Scientist: The target is the nucleoside diphosphate kinase regulator from Gammaproteobacteria: MNLEPEIFICETDYDQLNSFLSRQASNQDIHLLMAELDRAEIIPTNEMPDNVVRMYSEVTFTVSTTGKTFSAQLVYPNEVSSRDTISILSPVGSALLGLSVGQSIEWPLSIDRRTLVKIENVNNSHIDK

The starting minibinder is: SEAVRRAAEIQREMEERLPDEAKEELRRILRETGDDPEERRRRIREWVREWGRRIGFSEEYIELYVQSYYFNVMIKEDEYQ

Co-folded model of the target and the binder:
């Protein structure tokens, strides 16, 4: 049984992401992001909960098999830096978008092994409304 | 999900194509940087770029995955120790 968590994307991010995708050359990673956008519930930006991963969110998540916690900011590919950033086009970036604090996703460690990645905190305080 | 499937594919490609010397180098990086997260991140990113190029990935492919592969390495850290 495939249970995919419900995801929410605000109208501002939806519009900006579609504009970004329209400028990209075709590749498999554009397909990943397009698939996430297709299944998302689109919410007016002023109604977006503070605990949902957005573009530019600072996201803290915990890996269940190790108990380790990681933080990174979700950004567009041209904004990836030596700091803790994750590109929205990457598999991990695409999978995080629209998740809420408390939600988990399965993440592959190998062909036969998986872990759970749980969203512990989302900091959106620096993002313009 | 499509993103999880893609992550599994990338992990398999790296495991199949990386020579043992690349894997030994990663273990050494993890041992040597154990208490310095900024240095660990820097060296793992360079490791991904170096070996990605050597096994034939394009620069675009490498740049998309440097951050994600870093997190995959950190997720599996105990397996490299």
């Amino acid at each position: 049984m495939n249970l995919e968590p419900e995801i929410f994307i605000c109208e501002t991010d939806y519009d900006q992401l579609n504009s970004f995708l329209s400028r990209q050359a075709s590749n498999q990673d554009i397909h990943l992001l397009m698939a996430e956008l297709d299944r998302a519930e689109i919410i007016p930006t002023n109604e977006m909960p503070d605990n949902v991963v957005r573009m530019y969110s600072e996201v803290t998540f915990t890996v269940s098999t190790t108990g380790k916690t990681f933080s990174a900011q979700l950004v567009y590919p041209n904004e990836v830096s030596s700091r803790d950033t994750i590109s929205i086009l990457s598999p991990v970036g695409s999978a995080l978008l629209g998740l809420s604090v408390g939600q988990s996703i399965e993440w592959p460690l190998s062909i036969d092994r998986r872990t759970l990645v749980k969203i512990e905190n989302v900091n959106n305080s620096h993002i313009d409304k | 999900s499509e993103a999880v499937r893609r992550a599994a594919e990338i992990q398999r490609e790296m495991e199949e194509r990386l020579p043992d010397e690349a894997k030994e180098e990663l273990r050494r990086i993890l041992r040597e940087t154990g208490d310095d997260p900024e240095e660990r991140r820097r060296r793992i990113r360079e490791w991904v770029r170096e070996w990605g190029r050597r096994i034939g990935f394009s620069e675009e492919y490498i740049e998309l995955y440097v951050q994600s592969y870093y997190f995959n390495v950190m997720i599996k850290e105990d397996e490299y120790q």

Where does it sit?

Colleague: Binder helices 1 and 4 make most of the contacts. Helix 1 lies along target Leu32, Pro91, Trp107 and Pro108. Helix 4 covers target Phe61, Val63, Phe70, Ile86 and Leu109, with Lys68 and Arg113 nearby. All structures and binding effects here are computed, with no experimental measurements behind them. Each mutant changes the binder and is compared with the reference, the best design so far.

Scientist: What does E2Q do?

Colleague: Predicted binding is unchanged. Glu2 only grazes target Leu32, and Gln2 brushes that residue and a few others just as lightly, so the charge seems to matter little.

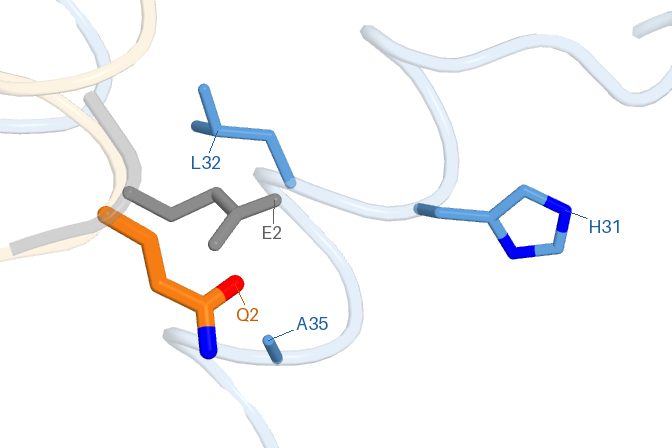
E2Q near target Leu32 and Ala35, with the old side chain gray, the new one orange and target residues blue. In every panel, a dashed line is a polar contact in that particular model; the text goes by what most predictions agree on, which may be fewer bonds.

Scientist: And L64R+K76V?

Colleague: The pair is predicted to be harmless, but is not kept. Arg64 still lies against target Leu89 and trades Asp29 for Pro77. Val76 keeps the contact with target Leu109 but loses the lysine's hydrogen bond to its backbone. Either mutation could be masking an effect of the other.

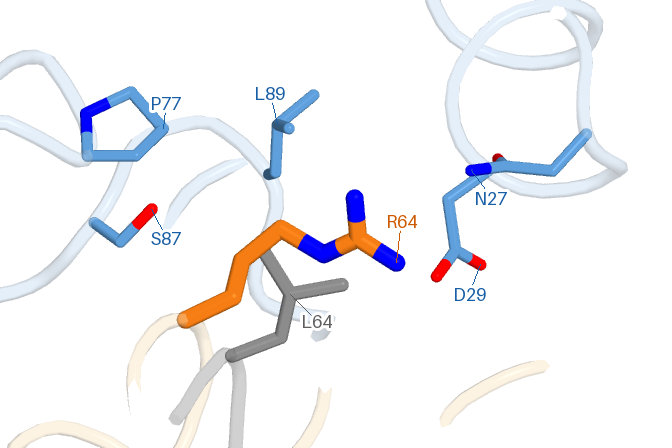
L64R with target Asp29, Pro77 and Leu89.

Scientist: What about L64A alone?

Colleague: It performs about the same in silico. Alanine gives up the leucine's contacts with target Asp29 and Leu89 and only skims Ser87. The pose shifts, and binder Tyr65 meets target Ser90, so rearrangement may compensate for the missing bulk.

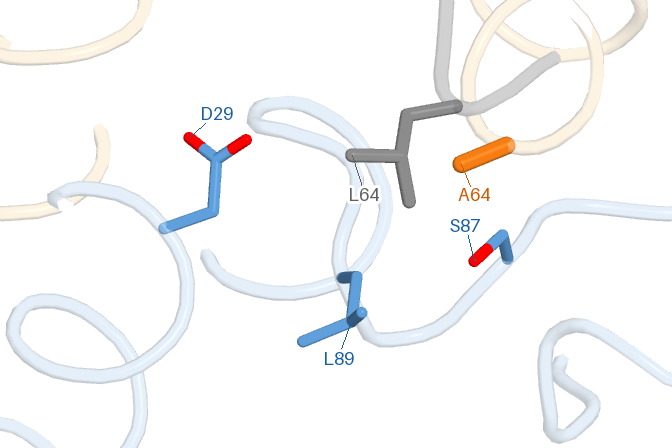
L64A with target Asp29, Ser87 and Leu89.

Scientist: How does E2L fare?

Colleague: Predicted binding stays level. Leu2 rests against target Leu32, which the glutamate hardly reached, while binder Ile75 loses contact with target Leu109. The added hydrophobic contact brings no net benefit.

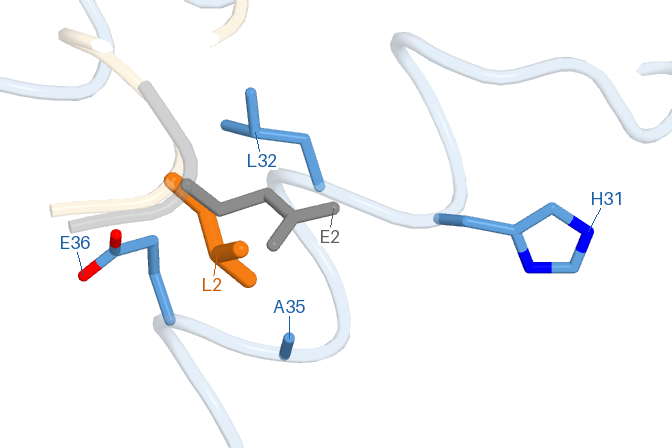
E2L beside target Leu32, Ala35 and Glu36.

Scientist: And I10L?

Colleague: It is predicted to be harmless. Leu10 makes fuller contact with target Pro91 than the isoleucine does, but that is apparently too little to matter.

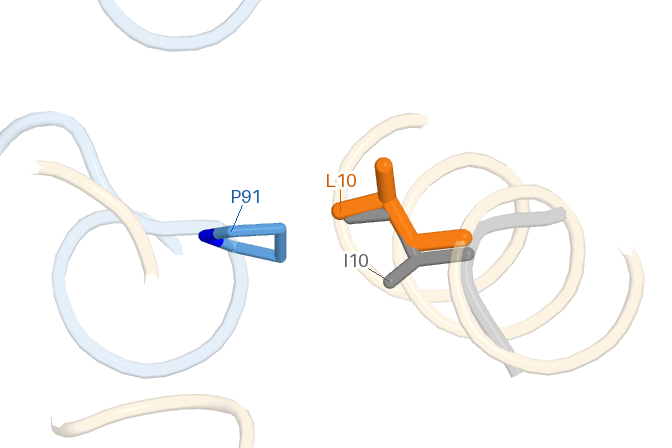
I10L next to target Pro91.

Scientist: What happens with E77N?

Colleague: Predicted binding is unchanged. Glu77 forms a salt bridge with target Lys68, whereas Asn77 hardly reaches it. That ion pair looks dispensable, perhaps because water competes for it.

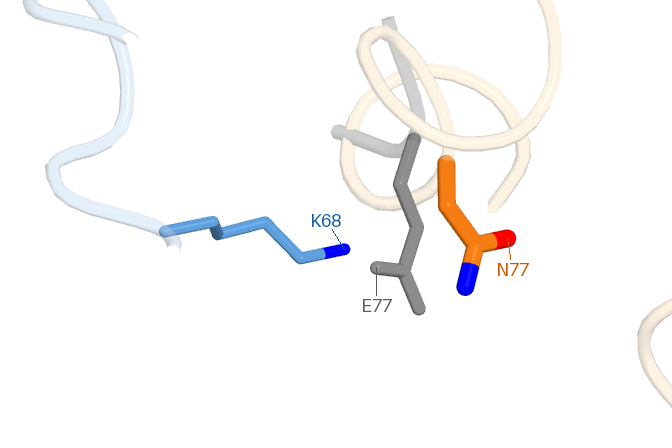
E77N next to target Lys68.

Scientist: What about Q67S?

Colleague: It matches the reference in silico. Gln67 leans on target Val80, while the shorter serine hydrogen-bonds to the backbone of target Thr85. One interaction may offset the other. The starting design is still the reference.

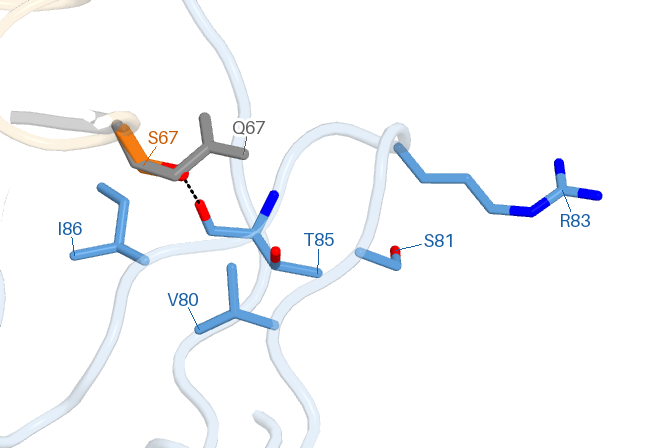
Q67S with target Val80, Thr85 and Ile86.

Scientist: And R45F, in helix 3?

Colleague: This mutant is expected to be a stronger binder and becomes the reference. Arg45 only grazes target Ser81 and Arg83, and Phe45 has no lasting contact with the target, so direct contacts don't explain the gain. Binder Gln67 does acquire a hydrogen bond to the target Thr85 backbone. Removing a positive charge near target Arg83 might also help.

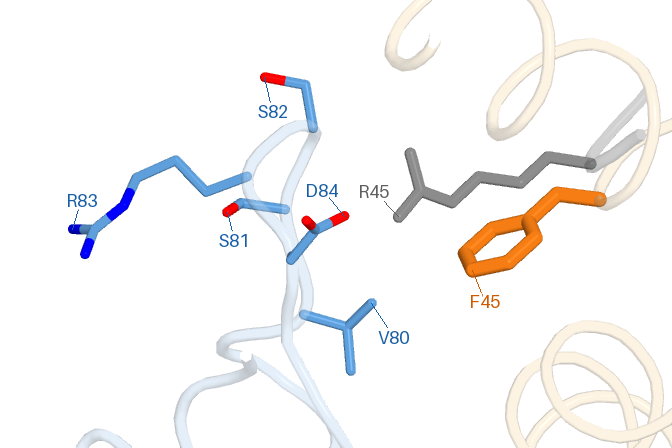
R45F near target Ser81, Ser82 and Arg83.

Scientist: How does K76R compare?

Colleague: Predicted binding is unchanged, so Lys76 stays. Both side chains touch target Leu109 and hydrogen-bond to its backbone. The arginine also brings its charge close to target Arg113, and binder Arg41 loses its salt bridge to target Asp84, without evident cost.

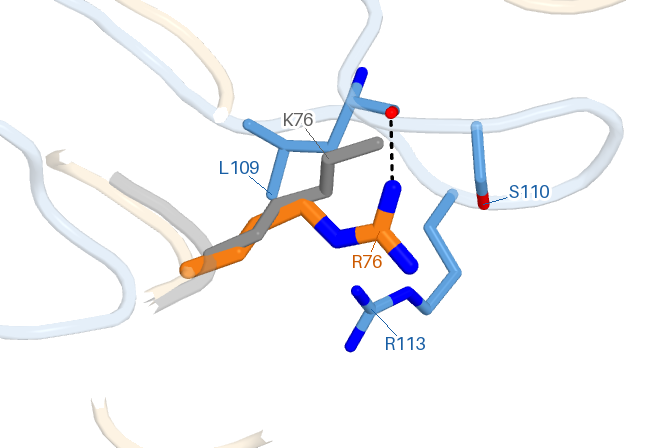
K76R with target Leu109, Ser110 and Arg113.

Scientist: What does Q67L do?

Colleague: It is predicted to be very harmful. In the current reference, Gln67 touches target Val80, Ile86 and Ser87 and hydrogen-bonds to the backbones of Thr85 and Ser87. With leucine, the complex has no reliable predicted arrangement. A plausible reason is that leucine cannot satisfy those backbone groups, whereas both glutamine and serine can offer a hydrogen bond.

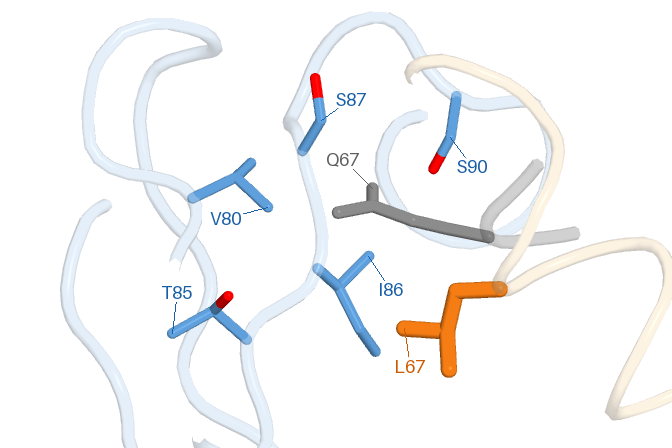
Q67L with target Val80, Thr85, Ile86 and Ser87.

Scientist: And Q67E?

Colleague: Predicted binding is improved, and Glu67 is carried forward. It keeps the contacts with target Ile86 and Ser87, including the Ser87 backbone hydrogen bond, but drops those with Val80 and Thr85. Binder Arg41 also loses its bonds to target Ser82 and Asp84. The contacts alone don't account for the gain, though a carboxylate may accept a backbone hydrogen bond more strongly than an amide does.

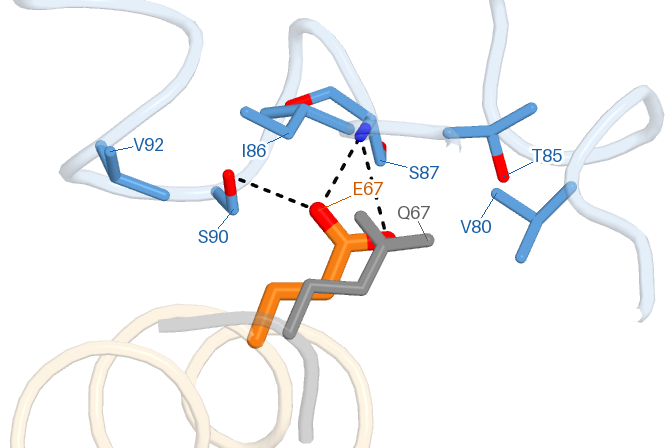
Q67E with target Thr85, Ile86, Ser87 and Ser90.

Scientist: What about Q11I, in helix 1?

Colleague: It outperforms the reference in silico and replaces it. Gln11 touches target Leu109 and Ser110 and hydrogen-bonds to the Leu109 backbone. Ile11 gives up that bond but extends the contact to target Pro108. Covering this largely nonpolar stretch with a hydrophobic side chain seems to be worth more, even though binder Asn72 also loses hydrogen bonds to target Trp107 and Pro108.

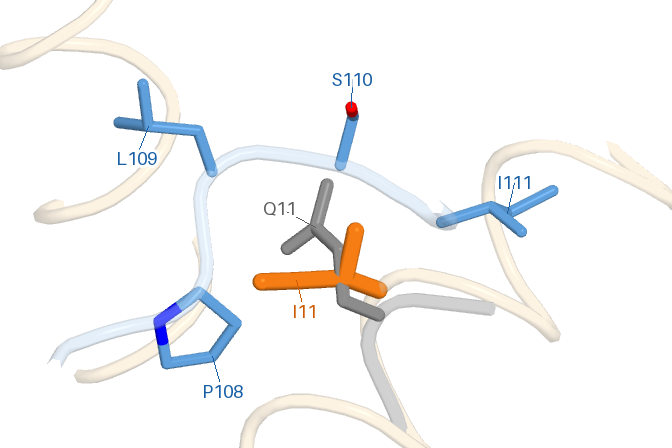
Q11I against target Pro108, Leu109 and Ser110.

Scientist: How does E79K fare?

Colleague: It is expected to be a much weaker binder. Glu79 forms a salt bridge with target Arg113, and lysine puts a positive charge there instead. Turning attraction into repulsion is the likely cause, although this mutant cannot separate the lost bridge from the added repulsion.

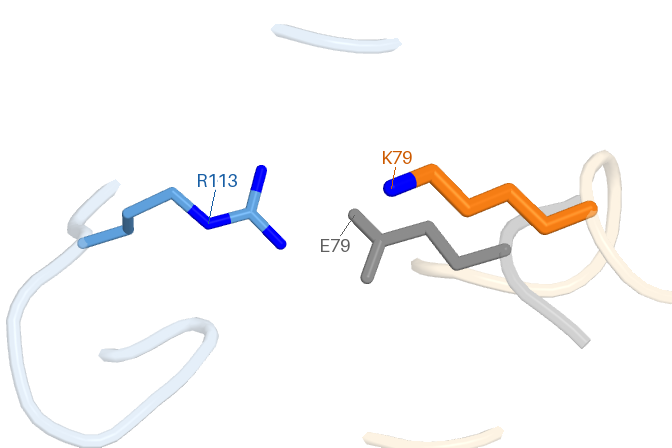
E79K facing target Arg113.

Scientist: And S68A?

Colleague: Predicted binding is unchanged, and the serine stays. Both residues touch target Pro91, but alanine loses the hydrogen bond to the target Val92 backbone. Binder Glu67 gains one to target Ser90, which may make up for it.

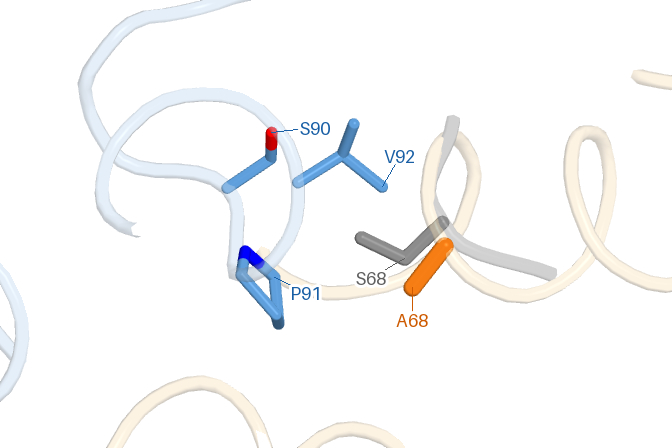
S68A with target Ser90, Pro91 and Val92.

Scientist: What happens with A7S?

Colleague: The mutant underperforms in silico. Ser7 touches target Trp107 and Pro108 just as Ala7 does, but a hydroxyl probably suits those rings less well than a methyl group. Serine also favors helices less. Elsewhere, binder Glu15 loses packing against target Ile111, and binder Phe71 against target Val92.

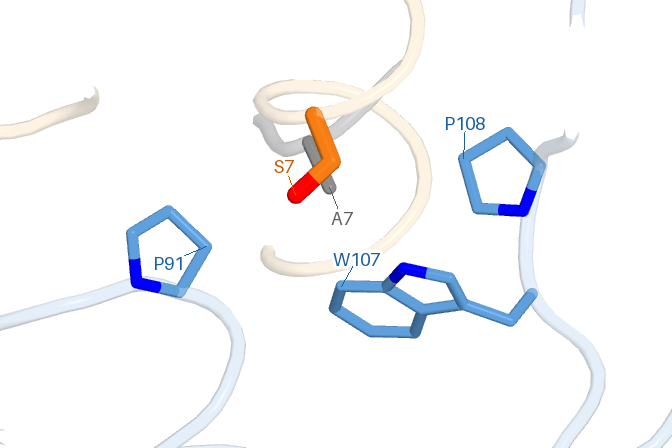
A7S against target Trp107 and Pro108.

Scientist: What about E15G?

Colleague: Predicted binding is sharply reduced. Glu15 lies against target Ser110 and Ile111 and hydrogen-bonds to the Ile111 backbone, while glycine keeps no stable contact. Losing that anchor is a likely cause, and glycine may also loosen helix 1.

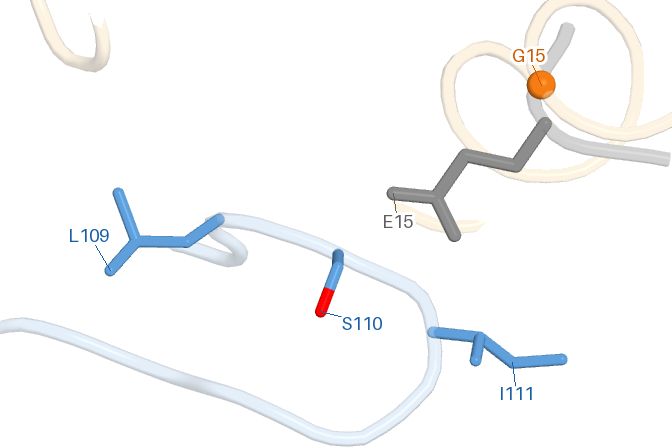
E15G with target Ser110 and Ile111.

Scientist: And R6F+I75M?

Colleague: The pair is predicted to be helpful, and both mutations enter the reference. Arg6 touches target Leu32, and Phe6 reaches Pro91 as well. Met75 keeps the isoleucine's contacts with target Val63, Phe70 and Leu109, adds Trp107, and hydrogen-bonds through its own backbone to target Thr66. Both extend nonpolar contact, but neither is tried alone, so the credit cannot be divided.

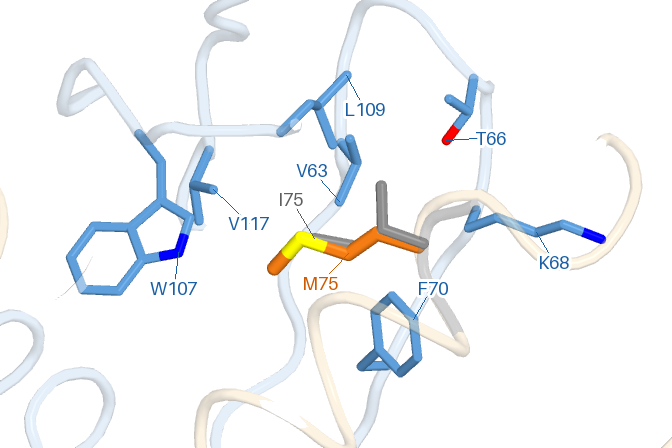
I75M among target Val63, Thr66, Phe70, Trp107 and Leu109.

Scientist: What does M75Q do?

Colleague: It underperforms by a wide margin in silico. Gln75 still touches target Val63, Phe70 and Leu109 but loses Trp107 and the hydrogen bond to Thr66. Binder Asp78 also loses a salt bridge with target Lys68. Glutamine is about as long as methionine, so the likely trouble is a polar amide in a hydrophobic pocket that accepts both isoleucine and methionine.

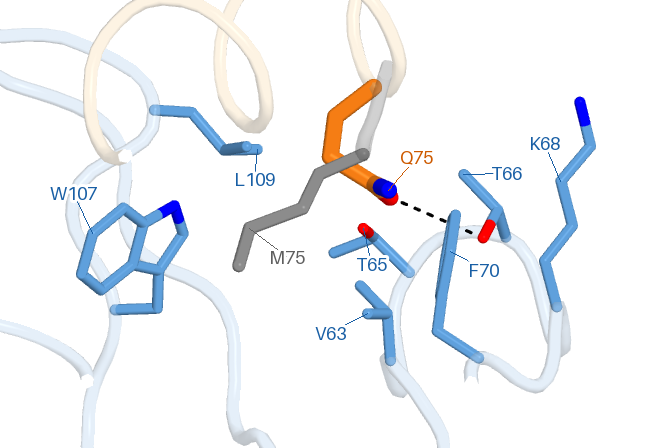
M75Q among target Val63, Phe70, Trp107 and Leu109.

Scientist: And F71R?

Colleague: It is expected to be a far weaker binder. Phe71 nestles among target Phe61, Phe70, Ile86 and Val92, and with arginine no dependable pose emerges. Presumably the aromatic packing is lost, and a charge is too costly to bury there.

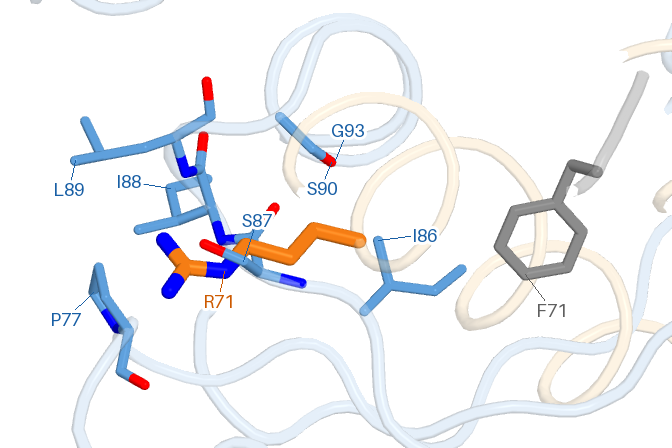
F71R laid onto the earlier design's pose, near target Ile86, Ser87, Leu89 and Ser90.

Scientist: Which design comes out best overall?

Colleague: The one carrying R6F+Q11I+R45F+Q67E+I75M. It is expected to be a much stronger binder than the starting design, and its interface is predicted with confidence.

Its sequence is: SEAVRFAAEIIREMEERLPDEAKEELRRILRETGDDPEERRRRIFEWVREWGRRIGFSEEYIELYVESYYFNVMMKEDEYQ

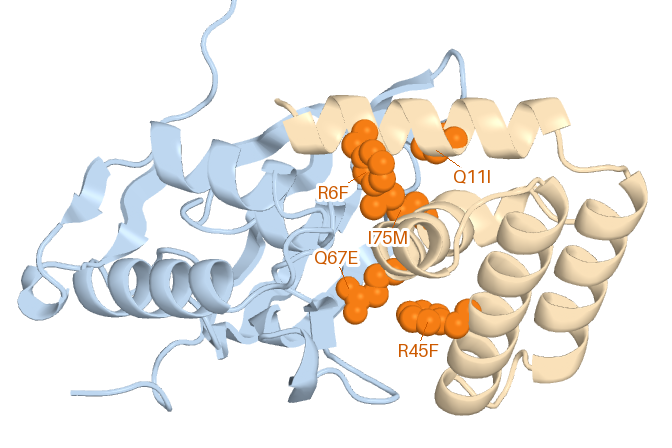
The final complex, with the target pale blue, the binder pale orange and side chains that differ from the start as orange spheres.

Scientist: So what does this target want from a binder?

Colleague: The predictions favor a hydrophobic center with well-placed polar groups around it. On helix 4, that means binder Phe71 against target Phe61, Phe70, Ile86 and Val92, and a nonpolar residue such as Met75 against target Val63, Trp107 and Leu109. On helix 1, they favor a small nonpolar Ala7 against target Trp107 and Pro108, and Ile11 along target Pro108 to Ser110. Phe6 covers target Leu32 and Pro91, though its support comes only from the pair with Met75.

Among the binder's polar residues, they favor Glu15 at the target Ile111 backbone, Glu79 opposite target Arg113, and a hydrogen-bonding residue at 67, with glutamate at the target Ser87 backbone the best of those tried. Phenylalanine is preferred to arginine at 45, apparently indirectly. Binder positions 2, 10, 64, 68, 76 and 77 tolerate the substitutions tried.

The predictions argue against polar or charged side chains at binder positions 7, 71 and 75, leucine at 67, glycine at 15 and a positive charge at 79.